Sequence determinants of a nanobody interface with FliT

The target is the flagellar protein FliT from Bacillaceae. The site considered here is a mainly helical surface, where nonpolar residues lie among charged and polar ones, and the binder is a 126-residue nanobody. All structures are computed, and each mutation's effect is inferred from a model's assessment of the interface rather than measured.

Target sequence: MNRLLPYRSLSLQLIELINTSSEEKRDEQIQEIERILEERQAVLANAIPPFSDEEKTTGLLLLGLEKQVTEKLSTIKRDIQKDIKQLQSKKQGNQAYVNPYQSLATDGYFYDKRK

Starting nanobody: QVQLVESGGGLVQAGDSLRLSCAASGRTSSIYITAWFRQAPGKEREFVAAINLLLGMTYYADSVRGRFTISKDNAKNTVNLRMNSLKSEDTAIYYCAAGEGSDDFNPPDPGEYSYWGQGTQVTVSS

Modelled complex:
């Protein structure tokens, strides 16, 4: 049994989701990204040593995929930050807009926070 | 973009232990695998060990398996190579290398690694 195959599948789903860009569905897109990231973390949490030879091979294959995921997440993070700035410049007389995307823009869903 | 600096080399006697460290700086968030290679006089550069930084998996050349341990020190943000039971055959310049990943990543292949340190000398006397 290869415990890393679900991680690969989720990573491919994440890339496809990000490739489908739409400001009209931004909230739904962010919710799905967060769900997929949480499921990926759960797979990693259950994949503890020792690793089989098949899992070691799959782990190497995931390096290329993880690079793609990281690049795609960086792109959407910049888009979200731009959207937040545009909303802040448009506020007139209403309460401050609460940022529903803060978990993607500021927290540890990106790989480098785990280092 | 990424700079690697090795430390910990030196002169030791056969049977001794030595610990090498590799410190990375720059855009390190794109680095997913770190390896040690070595080159003895008159020989081609050879793979020693690698660590998959995403999952912690380790890979070793047969000549060092059971004697050397590669690990990541998260507190110091270094990748270390602990070398036990050193032999004269381990005498070489040891290089740290880092890779960004690829679909067909082959840890023993030096061409997989985009960043290299300057090397640290390890000399094992009889």

Numbering is sequential along each chain rather than by an antibody scheme. Initially, the nanobody's CDR2 lies against FliT L4, F51 and the stretch from E55 to E66, while CDR1 and CDR3 contact FliT between L60 and T70. All mutations are in the nanobody. Each mutant is made from and compared with the reference, the best design so far, beginning with the starting sequence.

(1) For this binder, N52F with L55W in CDR2 is predicted to hinder binding. F52 exchanges a hydrogen bond to the backbone of FliT G59 for packing against G59 and L63, while W55 extends the contact with FliT L4 to Y7, L44, A47 and F51. Nanobody Y32 loses its contact with FliT K67. Broader packing is evidently not enough, perhaps because the large rings fit awkwardly.

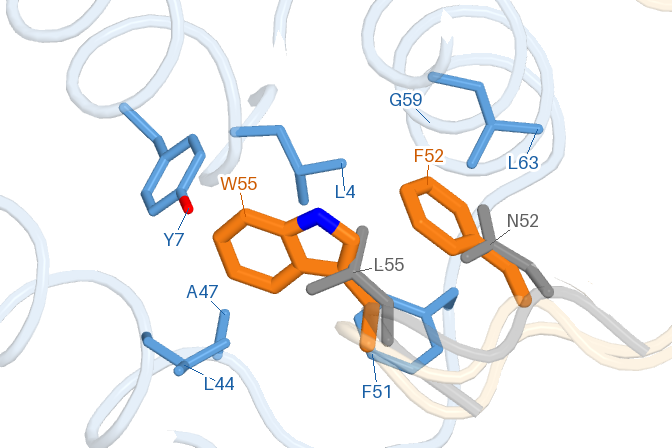
N52F and L55W near FliT L4, Y7, F51, G59 and L63, with old side chains gray, new ones orange and target residues blue. Here and below, any dashes link polar atoms that lie close in one sampled model; the description keeps to bonds found in a majority of the models.

(2) Of the reference and the S29P/G101Q mutant, the reference is predicted to be by far the better binder. S29 in CDR1 only grazes FliT Y111, and G101 in CDR3 lies lightly against L63, G64 and K67. The mutant cannot be placed reliably. Proline may constrain CDR1, or glutamine may need room that glycine does not.

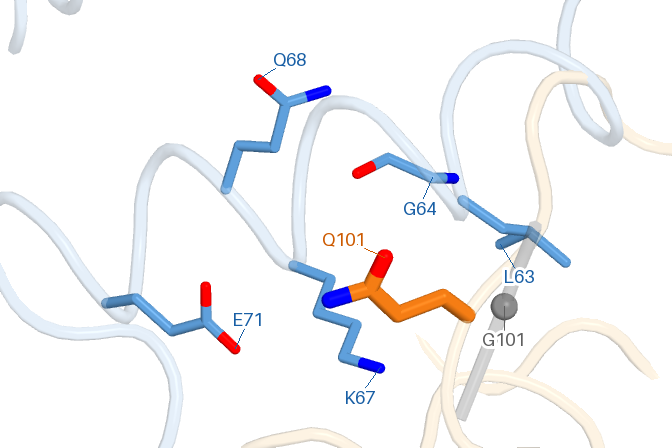
G101Q overlaid on the reference pose, near FliT L63, G64 and K67.

(3) The Y59V/S102H mutant is expected to lose much of its affinity. Y59 in CDR2 packs against FliT K56 and L60 and hydrogen-bonds to the K56 backbone, while S102 in CDR3 skims L60, L63 and G64. No dependable complex emerges. Valine cannot reach as far as tyrosine, and histidine may crowd the helix, but their effects are not separable.

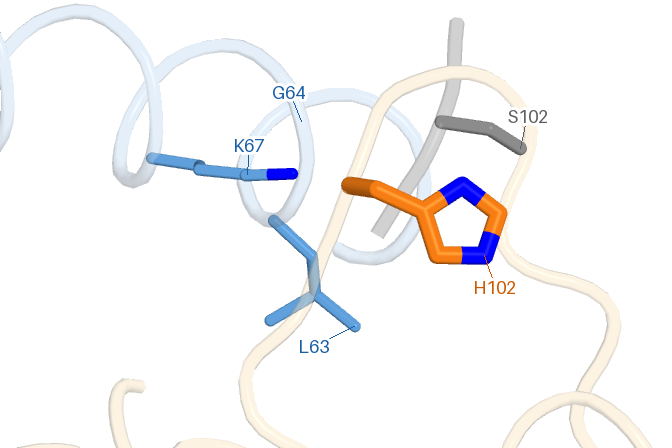
S102H beside FliT L63, G64 and K67.

(4) L54F with Y59F is modelled as binding-neutral. In a shifted pose, F54 in CDR2 adds FliT Y7, L62 and L63 to the leucine's contact with E66. F59 still rests on FliT K56 and L60 but cannot form the hydrogen bond. Either the tyrosine hydroxyl matters little or the added packing offsets its loss.

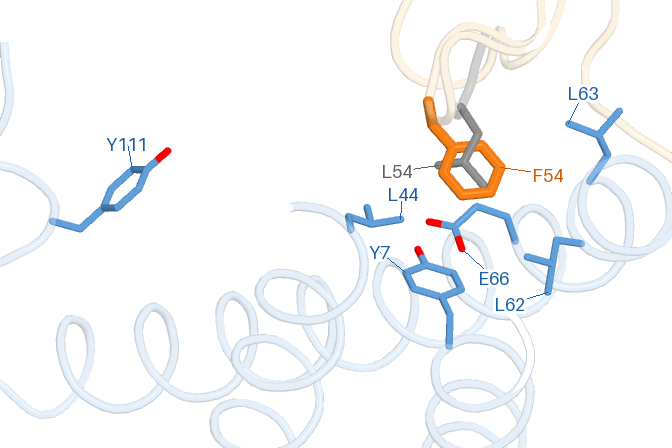
L54F among FliT Y7, L62, L63 and E66.

(5) Between the reference and the CDR1 mutant T28V/S29R, the predictions favor neither. T28 has no persistent contact, whereas V28 forms a backbone hydrogen bond to FliT R114. R29 brushes FliT D107, G108 and R114 as well as Y111, which the serine already grazes. These contacts with the target's C-terminal tail appear to add little.

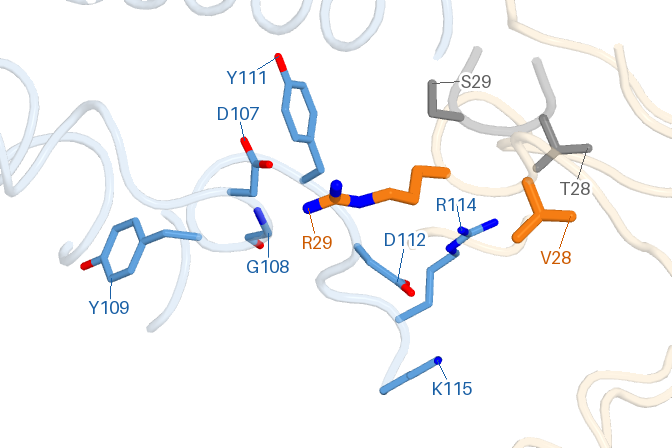
T28V and S29R near FliT D107, G108, Y111 and R114.

(6) The Y32F/N52E mutant is expected to retain about the same affinity as the reference. The pose shifts, and F32 in CDR1 keeps FliT E66 but loses the K67 contact and the hydrogen bond to T70. E52 gives up the bond to FliT G59 and only grazes L63. New packing of nanobody L54 against FliT L44 may compensate.

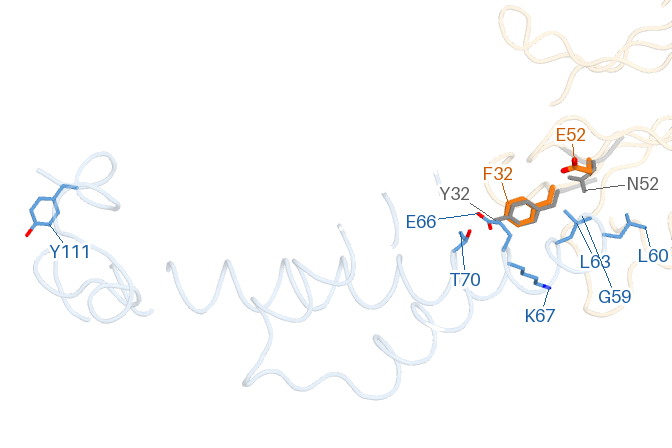
Y32F and N52E near FliT G59, L63, E66, K67 and T70.

(7) L54I with Y59E is predicted to hinder binding severely. In the reference, L54 packs against FliT E66, and Y59 against K56 and L60, but the mutant has no trustworthy pose. Isoleucine branches closer to the backbone than leucine, and glutamate puts a charge beside the nonpolar FliT L60. Either could be responsible.

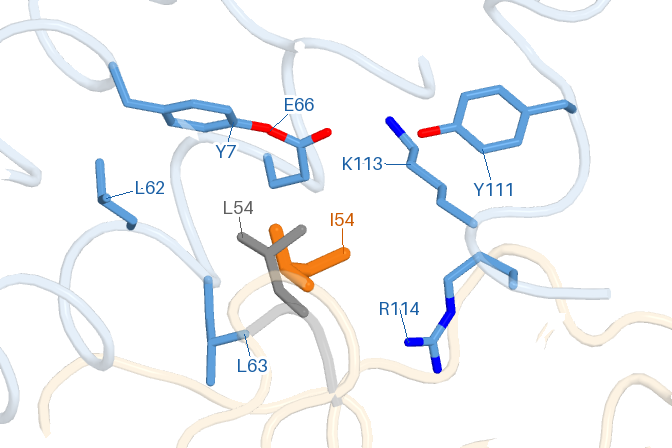
L54I near FliT Y7, L62, L63 and E66.

(8) Against the single mutant N52D, the reference is computed to bind far better. Aspartate lacks the amide donor with which asparagine can bond to the backbone of FliT G59, and no reliable complex is found. Neither the lost bond nor the charge is a sufficient explanation, since N52E is tolerated alongside Y32F. The shorter side chain may hold its charge where water cannot reach it.

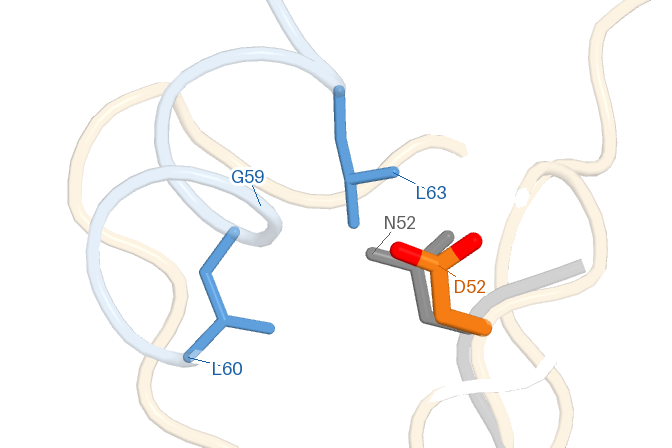
N52D overlaid on the reference pose, near FliT G59, L60 and L63.

(9) The CDR1 mutant S30F/Y32N is expected to gain affinity, and becomes the reference. Whereas S30 has no steady partner, F30 packs against FliT T70 and S74. N32 keeps FliT E66, loses K67 and hydrogen-bonds to R114 instead of T70. The pose shifts, bringing nanobody L54 onto FliT L44 and N74 onto K115, although T58 loses its backbone bond to FliT K56 and E100 approaches the like-charged FliT E71. Wider coverage of the helix may outweigh these costs, but neither mutation can be credited alone.

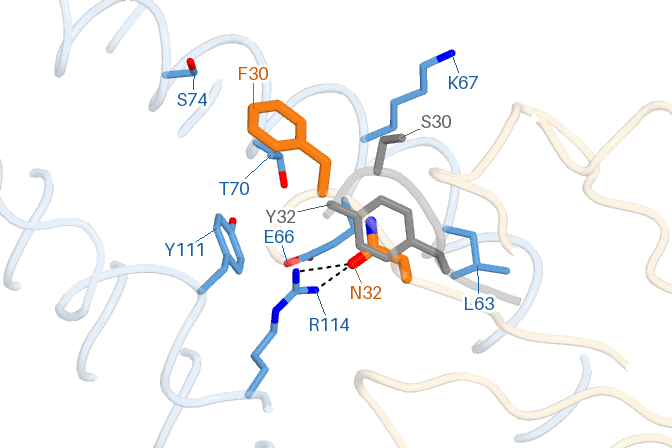
S30F and Y32N near FliT E66, T70, S74 and R114.

(10) L55N with D103N is predicted to be very damaging to binding. L55 packs against FliT L4 and L44, whereas D103 in CDR3 just reaches G64 and Q68. The mutant yields no credible pose. Placing a polar amide against the two leucines seems the likelier cause, although D103N could contribute.

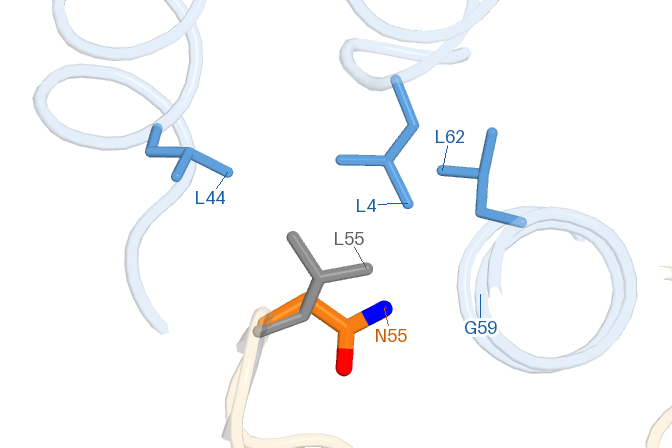
L55N overlaid on the reference pose, near FliT L4, L44 and L62.

(11) Of the reference and the CDR2 mutant L53V, neither is predicted to bind better. L53 grazes FliT R114 and K115, while the shorter valine has no lasting contact, and nanobody N74 no longer packs against FliT K115. These contacts with the tail seem dispensable, and the reference keeps leucine.

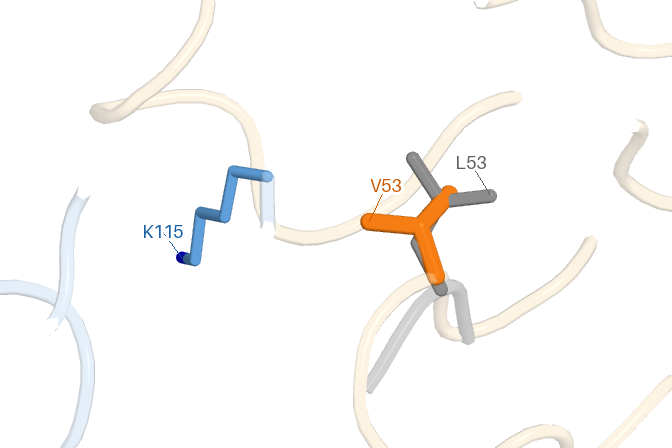
L53V near FliT K115.

(12) The F30T/L54E mutant is expected to keep roughly the affinity of the reference. T30 retains FliT T70 but not S74. E54 preserves the leucine's packing against FliT Y7, L44 and E66, and gains a hydrogen bond to Q41 that may offset its proximity to the negative charge of E66. Nanobody L55 moves from FliT L4 toward Y7 and L62.

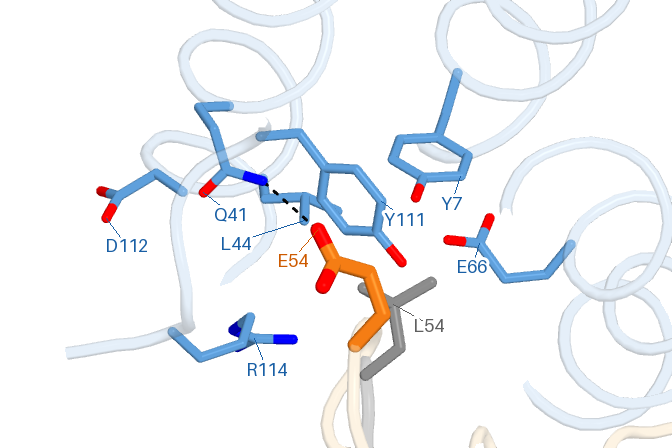
L54E among FliT Y7, Q41, L44 and E66.

(13) N32K with N52L is predicted to help binding, and both are carried into a new reference. K32 exchanges the bond to FliT R114 for packing and a hydrogen bond at T70, while staying against the oppositely charged E66. L52 replaces the bond to FliT G59 with packing against G59, L60 and L63, a nonpolar patch that plausibly suits leucine. As the pose shifts, nanobody L55 reaches FliT A47 and F51, and T58 recovers its bond to FliT K56. The gain belongs to the pair.

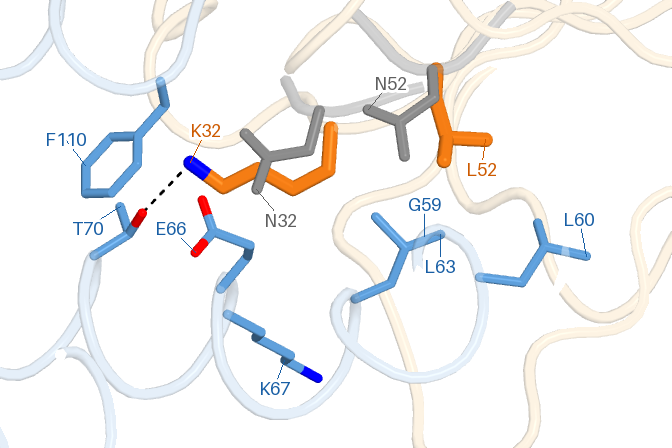
N32K and N52L near FliT G59, L60, L63, E66 and T70.

(14) Of the reference and the F30E/E100S mutant, the better predicted binder is the reference. F30 now packs against FliT T70 and E71, whereas E30 makes no stable contact, possibly because E71 repels it. Position 100 in CDR3 only brushes FliT L63 and K67 with either side chain, which points tentatively to F30E as the cause.

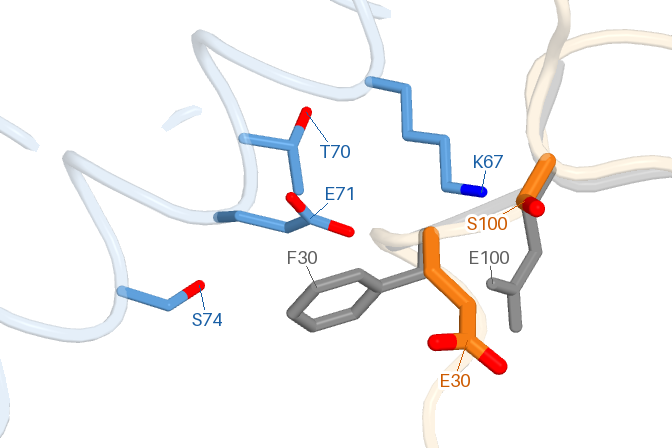
F30E and E100S near FliT K67, T70, E71 and S74.

(15) The K32T mutant is expected to lose affinity. Threonine gives up the lysine's packing against FliT E66 and T70 and its bond to T70, and merely grazes L63. The pose shifts, and nanobody L55 leaves FliT A47 and F51. This single mutation suggests that reaching E66 matters, as tyrosine, phenylalanine, asparagine and lysine all do here.

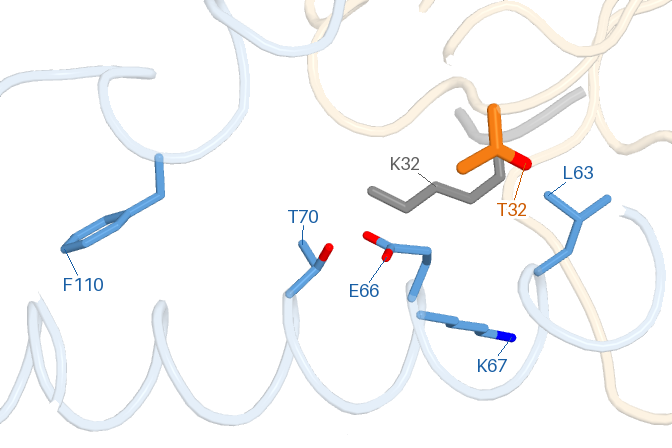
K32T near FliT L63, E66 and T70.

(16) L53R with Y59N is computed to leave binding about unchanged. R53 packs against FliT Y111, which the leucine only grazes, and nanobody L54 gains FliT L62. N59 loses the tyrosine's bond and packing at FliT K56 and only skims L60, while nanobody T58 also loses its bond to K56. The gains may balance the losses, so a ring at position 59 is not indispensable.

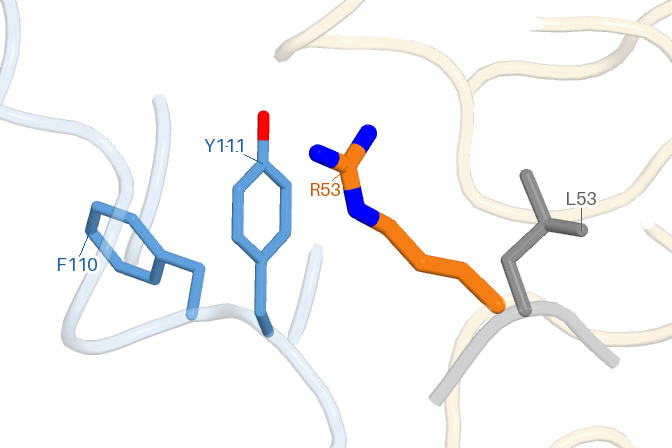
L53R beside FliT F110 and Y111.

(17) Of the present reference and its L53V mutant, the mutant is predicted to bind better, and it becomes the reference. Valine gives up the leucine's faint contacts with FliT F110, Y111 and D112, while the neighboring nanobody L54 gains packing against FliT L62. The benefit may be indirect, but the contacts do not fully explain it, since mutant 16 makes the same L62 contact without improving. The same mutation is neutral in mutant 11, so its effect depends on the surrounding sequence.

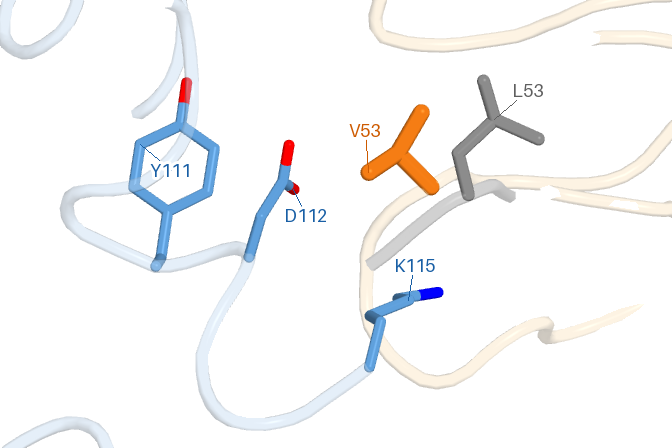
L53V near FliT Y111, D112 and K115.

The best design overall carries S30F, Y32K, N52L and L53V relative to the start. It is predicted to bind far better than the starting nanobody, and its interface is modelled with confidence.

Final nanobody: QVQLVESGGGLVQAGDSLRLSCAASGRTSFIKITAWFRQAPGKEREFVAAILVLLGMTYYADSVRGRFTISKDNAKNTVNLRMNSLKSEDTAIYYCAAGEGSDDFNPPDPGEYSYWGQGTQVTVSS

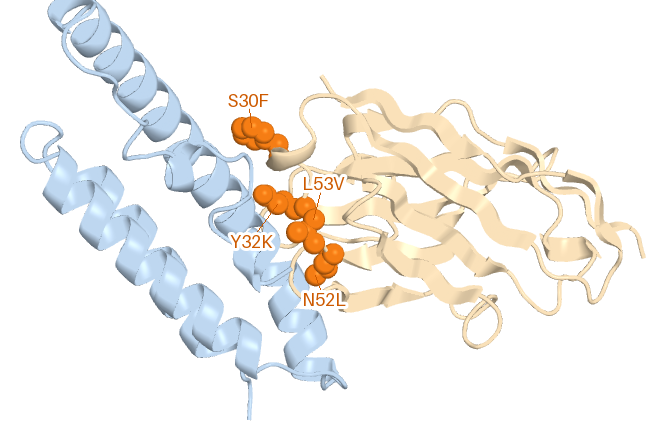
The final complex, with FliT pale blue, the nanobody pale orange and side chains that differ from the start as orange spheres.

For this target, the predictions favor a nonpolar CDR2 of moderate bulk. Leucine at nanobody position 52 covers FliT G59 and L63, while L54, L55 and M57 together cover FliT L4, Y7, L44, A47, F51 and L62. Position 54 tolerates phenylalanine or glutamate in the pairs tested, whereas both mutants that replace L55 fare worse. Valine at position 53 is preferred to leucine in the final context, despite having no steady contact.

Nanobody T58 and Y59 hydrogen-bond to FliT K56, although these bonds can be traded for other contacts, and I33, F105 and P107 pack against FliT L60 and L63. Farther along the helix, the predictions favor lysine at nanobody position 32, reaching FliT E66 and T70, and an uncharged residue such as phenylalanine at position 30, against FliT T70 and E71.

The clearest changes to avoid are aspartate at position 52 and threonine at position 32, each unfavorable on its own. Paired mutations also caution against asparagine or tryptophan at 55, glutamate at 30, valine or glutamate at 59, and larger side chains at 101 and 102, where CDR3 lies near FliT G64. Added contacts with the target's C-terminal tail bring no consistent predicted benefit.